Fitting a minibinder to a SinR family protein

How do you grip a helix on which small alanines and threonines sit among long, positively charged lysines and arginines? A binder must cover the small side chains while accommodating the charges around them. That is the problem at this site on a SinR family protein from Pseudomonadota, faced here by a 63-residue minibinder. Every structure and outcome below is a computed estimate, and none is a measurement.

The target sequence is: MAVYVVTWNLNKEGAAYTTARATFLKHLAKYDNTQDSGLETVRWISTNESAQQVSDYLRQKLDDNDRLFVSKVVSGTHAGWLEKSVWTWIDARL

The starting binder is: MSPREMEELMDDGDISDRQLDAAHDMVLRAAAAGDEELARRYARLFDRFEPVYLASRRRRAAQ

Here is the predicted structure of the unmutated complex.
């Protein structure tokens, strides 16, 4: 099991953004995941899959104008300003 | 599915896979109808709905 930080940008507006976000989040729900309420385009996921597999899967619900970055969280190398529950979720799965 | 039904499901804390799909469909339907206010309302609800669904799914997997 690994924890990945996932971040994206949906380069669209109005109703297109609204539907794309809901669709992407539903797709992301394949993975156990958590969010910080202050980081609207960031999720942490937990999976046995590789970063490449995660990227390939999530890309299915993105278009050419969107962006996606997936990186493994390595114990002892991460820091930030997040809600305590997010830290607890991450640390329990590293 | 109505906004009130979504609120009730979140309060209950028990959201099935089908209910997540239904909530998603409401965002799509409101947007397709050109009702931007309703689409935004469903989208904000969906943002709250999805974490409750994940917690519910975790509980089912532990049973």
């Amino acid at each position: 099991m690994a924890v990945y930080v996932v971040t994206w940008n949906l380069n669209k507006e109005g109703a297109a953004y609204t539907t794309a976000r809901a669709t992407f989040l539903k797709h992301l729900a394949k993975y156990d995941n958590t969010q910080d309420s202050g980081l609207e385009t960031v999720r942490w996921i937990s999976t046995n899959e590789s970063a490449q597999q995660v990227s390939d899967y999530l890309r299915q619900k993105l278009d050419d104008n969107d962006r996606l970055f997936v990186s493994k969280v390595v114990s002892g190398t991460h820091a930030g300003w997040l809600e305590k529950s997010v830290w607890t979720w991450i640390d329990a799965r590293l | 599915m109505s906004p009130r039904e979504m609120e009730e499901l979140m309060d209950d804390g028990d959201i099935s896979d089908r209910q997540l799909d239904a909530a998603h469909d409401m965002v799509l339907r409101a947007a397709a109808a050109g009702d931007e206010e309703l689409a935004r309302r469903y989208a904000r609800l969906f943002d709250r709905f999805e974490p409750v669904y994940l917690a519910s799914r975790r509980r089912r997997a532990a049973q």

From the binder's second helix, D21, H24, V27 and L28 meet the target between T18 and K26. On its third helix, F46 and L54 supply nonpolar contacts, R57 reaches the target backbone, and D47, E50 and R58 form salt bridges with target R21, R43 and D32, respectively. Each mutant is built from the best design so far and compared with it, and only improvements carry forward.

The model says L20Y with L28N greatly weakens the interface. On the second helix, L20 only grazes target K26 and A29, while L28 rests against target T19. The mutant cannot be placed reliably, and either the added bulk or the loss of a nonpolar side chain could be responsible.

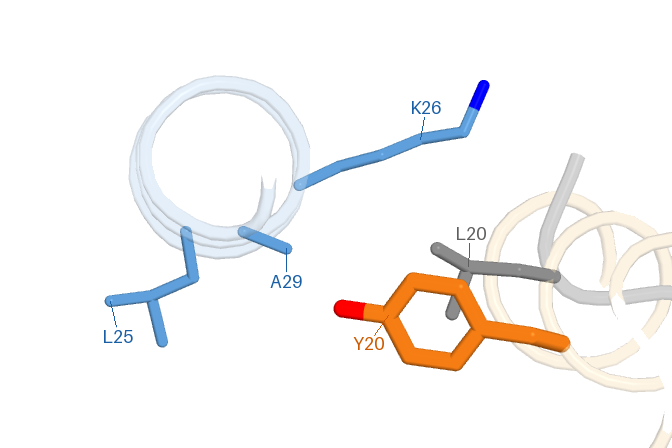
L20Y is shown near target L25, K26 and A29, with the old side chain gray, the new one orange and target residues blue. The close-ups each come from a single predicted structure, whose polar contacts are dashed; the text goes by what most predictions agree on, which may be fewer bonds.

Predicted binding deteriorates after V27L with D47Q. Binder V27 sits against target T18, T19 and A22, which the larger leucine only brushes. Glutamine gives up the salt bridge to target R21, and other contacts shift, so the two effects cannot be separated.

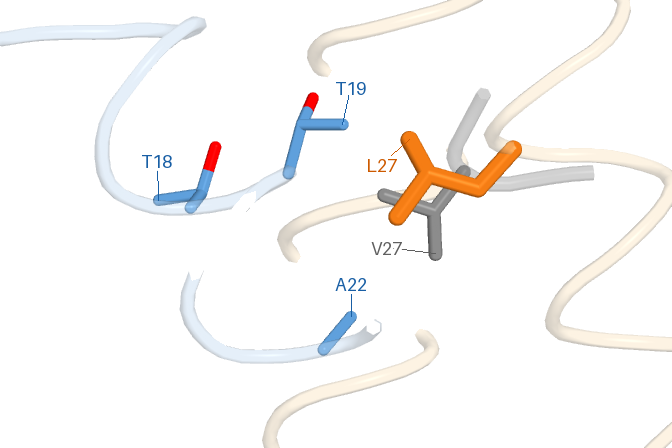
V27L is shown with target T18, T19 and A22.

With D47N alone, expected affinity worsens. Asparagine is about the size of aspartate but neutral, and the salt bridge to target R21 becomes a hydrogen bond. Such a close swap suggests that the charge itself matters here.

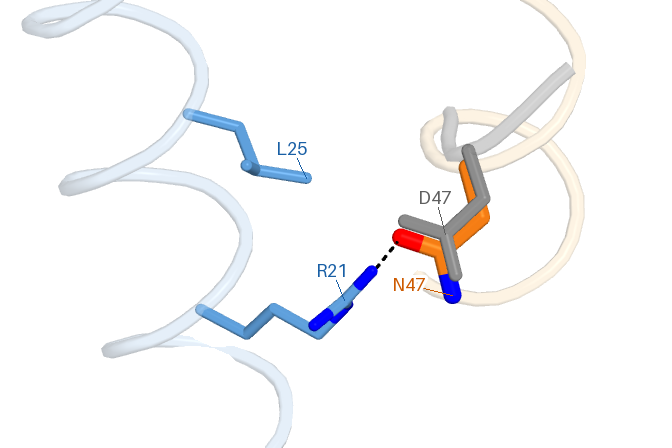
D47N is shown with target R21 and L25.

The modelled interface for E50D is far worse than that of the best design so far. Both acids form a salt bridge with target R43, so the contacts do not explain the drop. Aspartate is one methylene shorter, and that nonpolar reach may matter.

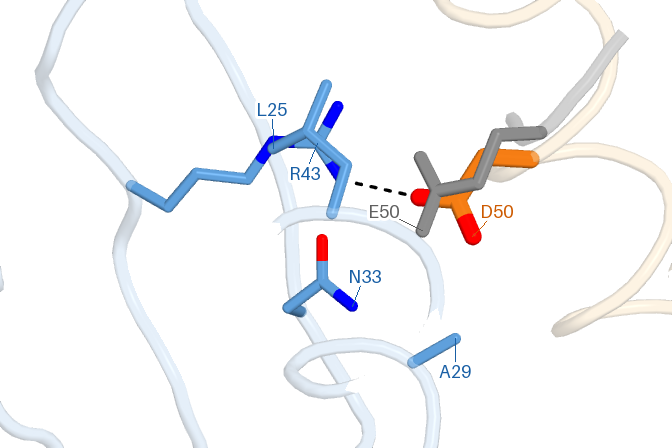
E50D is shown with target L25, A29, N33 and R43.

According to the model, L54Y weakens the interface sharply. Leucine lies against target A29, whereas the mutant has no dependable binding arrangement. A rigid aromatic ring may be too large for this spot.

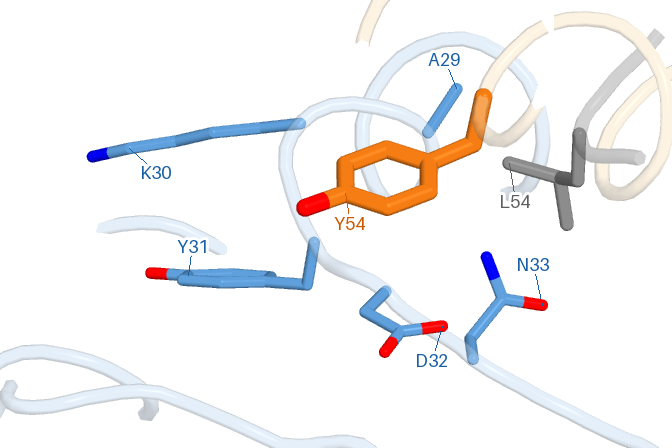
L54Y is shown with target A29 through N33.

After L20R, predicted binding deteriorates badly. A leucine that skims target K26 and A29 becomes a cation, and the binder's placement turns uncertain. Repulsion from that lysine is a plausible cause.

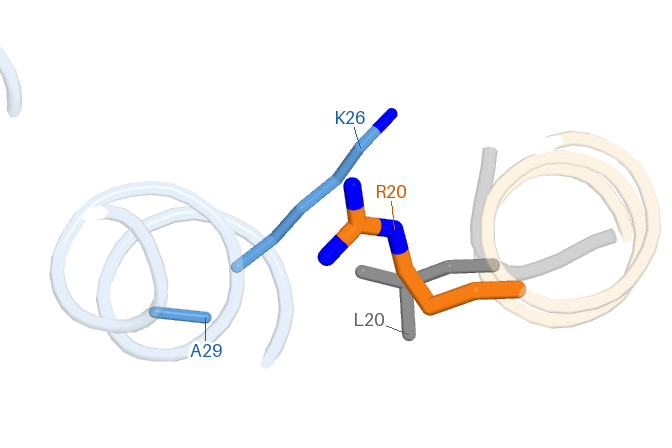
L20R is shown with target K26 and A29.

Next is R40H with E50D, and expected affinity falls steeply. Binder R40 has only a glancing contact with target T18, while E50 pairs with target R43. No reliable complex emerges, and since E50D does poorly alone, we learn little about histidine.

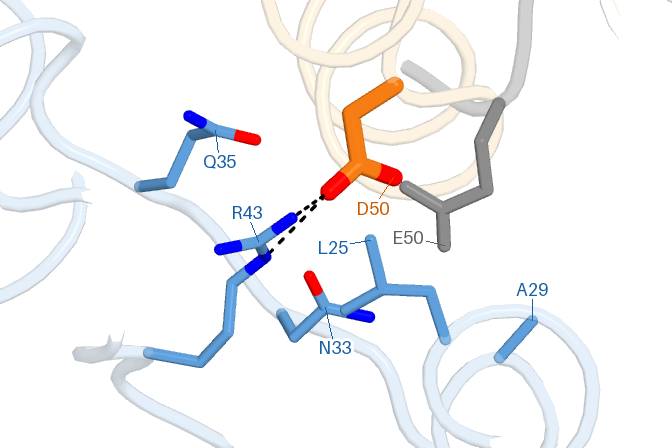
E50D is shown with target L25, A29, N33, Q35 and R43.

For F46S with L54D, the computed interface is far poorer. Binder F46 covers target A22 and K26, and L54 covers target A29. Small polar replacements presumably strip away this packing, though the mutant's geometry is too uncertain to show it.

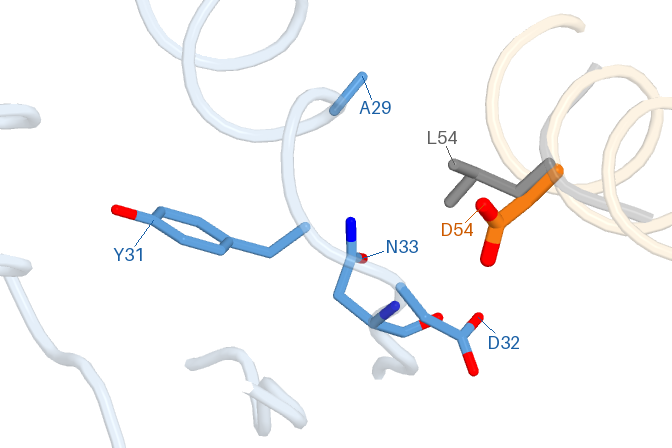
L54D is overlaid on the earlier pose beside target A29, Y31, D32 and N33.

The model finds that D21I with R57Q greatly weakens the interface. Binder D21 forms a salt bridge with target K26, and R57 hydrogen-bonds to the backbone of target A29. Isoleucine has no charge and glutamine less reach, but with no trustworthy structure and two changes at once, neither can be singled out.

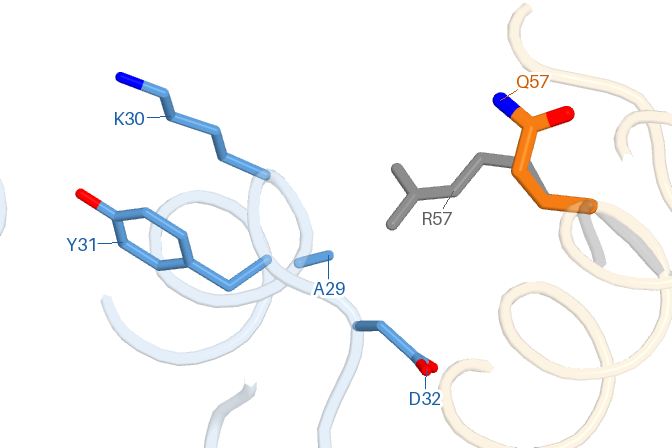
R57Q is overlaid on the earlier pose beside target A29 through D32.

Predicted binding after F49M improves greatly, and the mutation carries forward. Neither side chain at this third-helix position holds a contact with the target. Elsewhere, binder D21 settles against target K26, binder E36 meets target A15, and binder R57 adds a hydrogen bond to the backbone of target K30, while binder V27 leaves target T18. Flexible methionine may act indirectly, letting the helices seat differently.

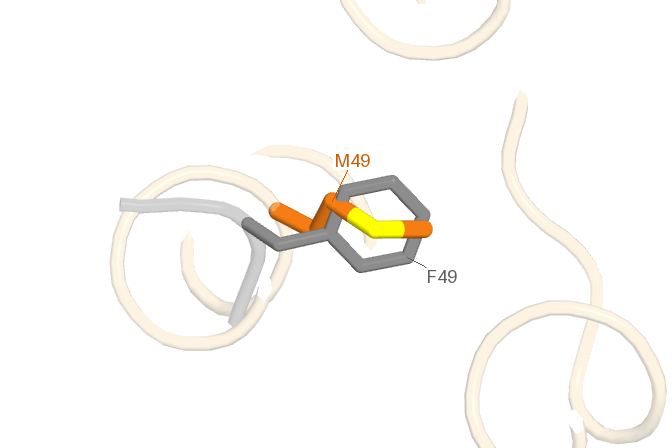
F49M is shown with no target residue close enough to draw.

With E36V, expected affinity stays about the same, so glutamate remains. On the third helix, E36 lies against target G14 and A15, whereas valine only grazes the alanine. This edge contact seems to contribute little.

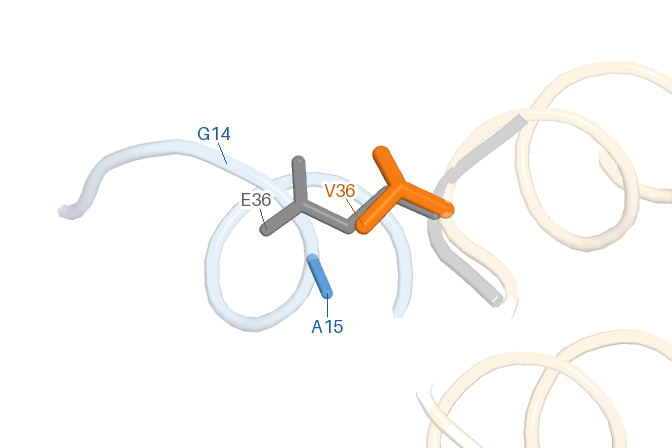
E36V is shown with target G14 and A15.

The interface predicted for F46I with R58N is much worse than that of the best design so far. The pair removes the ring over target A22 and K26 and the charge that pairs with target D32. It also removes a like charge near target R93, but any relief appears outweighed, and the binder finds no convincing placement.

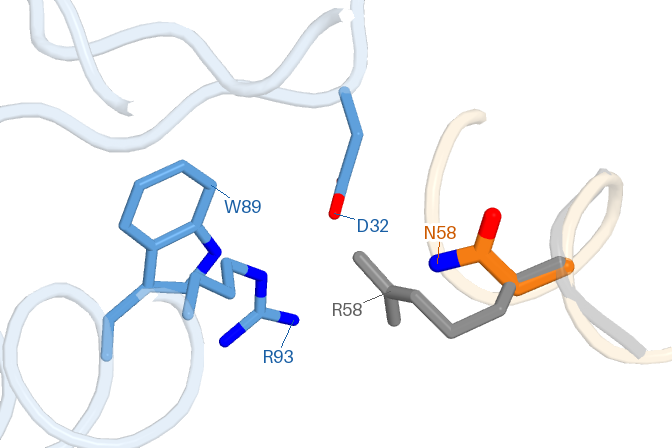
R58N is overlaid on the earlier pose beside target D32, W89 and R93.

The model says H24N with R57Y severely weakens the interface. Binder H24 spans target A22, T23 and K26 and hydrogen-bonds to the threonine, while R57 bonds to the target backbone at A29 and K30. The new contacts are uncertain, but asparagine offers less surface than histidine, and tyrosine fewer hydrogen-bond donors than arginine.

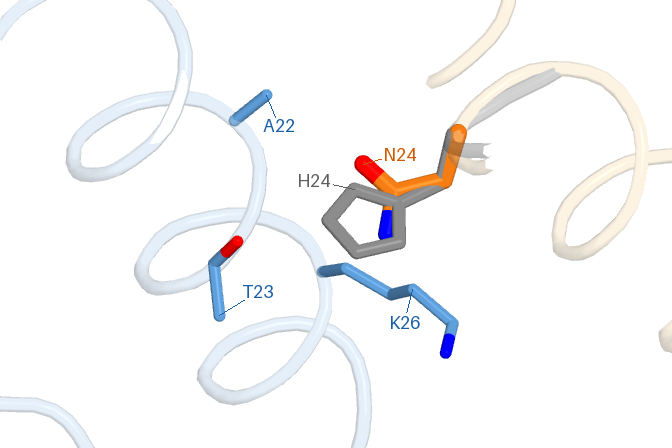
H24N is overlaid on the earlier pose beside target A22, T23 and K26.

After D47E, predicted binding improves, and the mutation joins F49M. Glutamate keeps the salt bridge to target R21 and also reaches target L25. The extra methylene probably adds packing while preserving the charge that asparagine and glutamine lack.

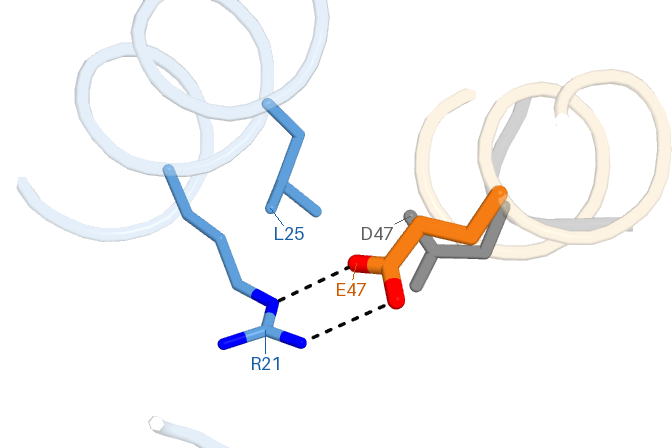
D47E is shown with target R21 and L25.

Take E47W with R57Q, and expected affinity worsens greatly. Tryptophan spreads over target Y17, T18, R21, A22 and L25 and hydrogen-bonds to the threonine's backbone. Yet the salt bridge is gone, binder Q57 lets go of the target backbone, and the second helix loses some packing. A broader footprint apparently cannot repay these combined losses.

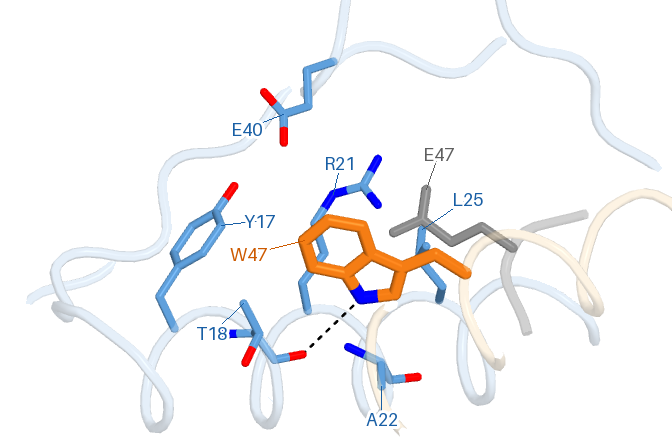
E47W is shown with target Y17, T18, R21, A22, L25 and E40.

The modelled interface for A43K is far worse. This third-helix alanine just reaches target T18, and with lysine the complex is poorly defined. Crowding, or repulsion from nearby target R21, could explain it.

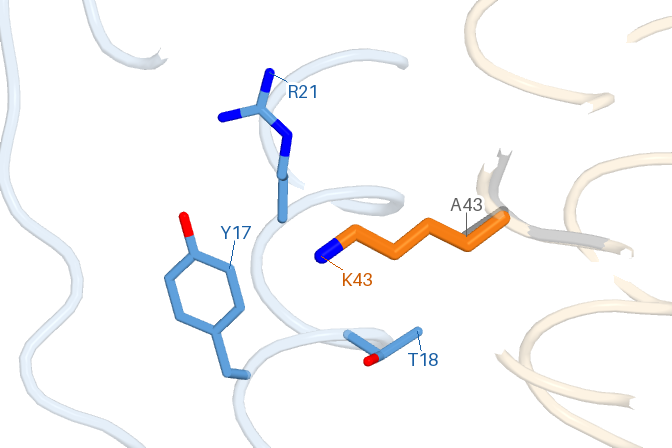
A43K is overlaid on the earlier pose beside target Y17, T18 and R21.

The model predicts that E50I with Y53F strengthens the interface, and both are kept. Binder E50 by now touches target L25 as well as pairing with target R43, and isoleucine retains only the packing. Either ring at binder position 53 merely brushes target A29. Read alongside E50D, this suggests that nonpolar contact matters more than charge at position 50, though neither mutation is tested alone.

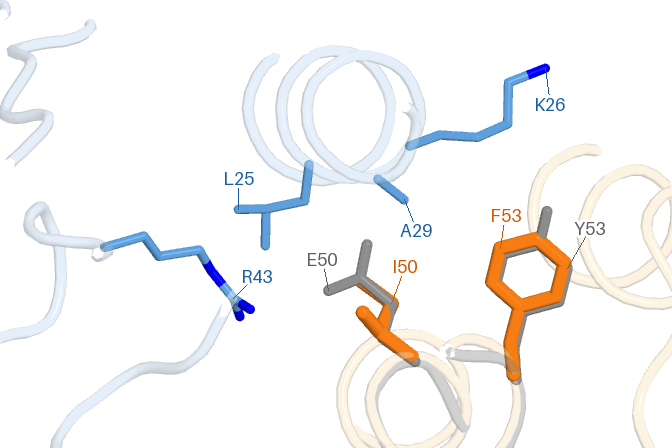
E50I and Y53F are shown with target L25, K26, A29 and R43.

The best design overall carries D47E, F49M, E50I and Y53F. It is predicted to bind far better than the start, with a confidently modelled interface.

Its sequence is: MSPREMEELMDDGDISDRQLDAAHDMVLRAAAAGDEELARRYARLFERMIPVFLASRRRRAAQ

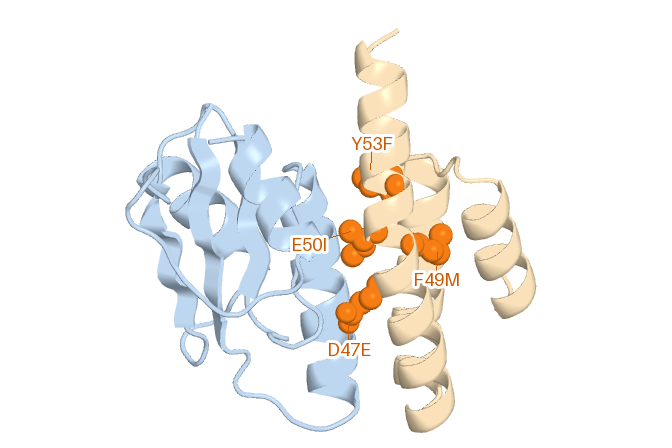
The final complex is shown with the target pale blue, the binder pale orange and side chains that differ from the start as orange spheres.

For this target, the predictions favor nonpolar cover along its helix: binder V27 and L28 over target T19, the F46 ring over target A22 and K26, I50 on target L25, and L54 on target A29. Around these, they favor an acid at binder position 47, preferably glutamate, to pair with target R21. The best design also retains binder D21, H24, R57 and R58 as polar partners for target K26, T23, the A29 and K30 backbone, and D32, respectively, although these are only mutated in pairs. Away from direct contact, methionine is preferred to phenylalanine at binder position 49.

The predictions disfavor long cations at binder positions 20 and 43, a neutral residue at 47, aspartate at 50 and tyrosine at 54. Judge each salt bridge separately: the one to target R21 appears worth keeping, while the one to target R43 appears dispensable.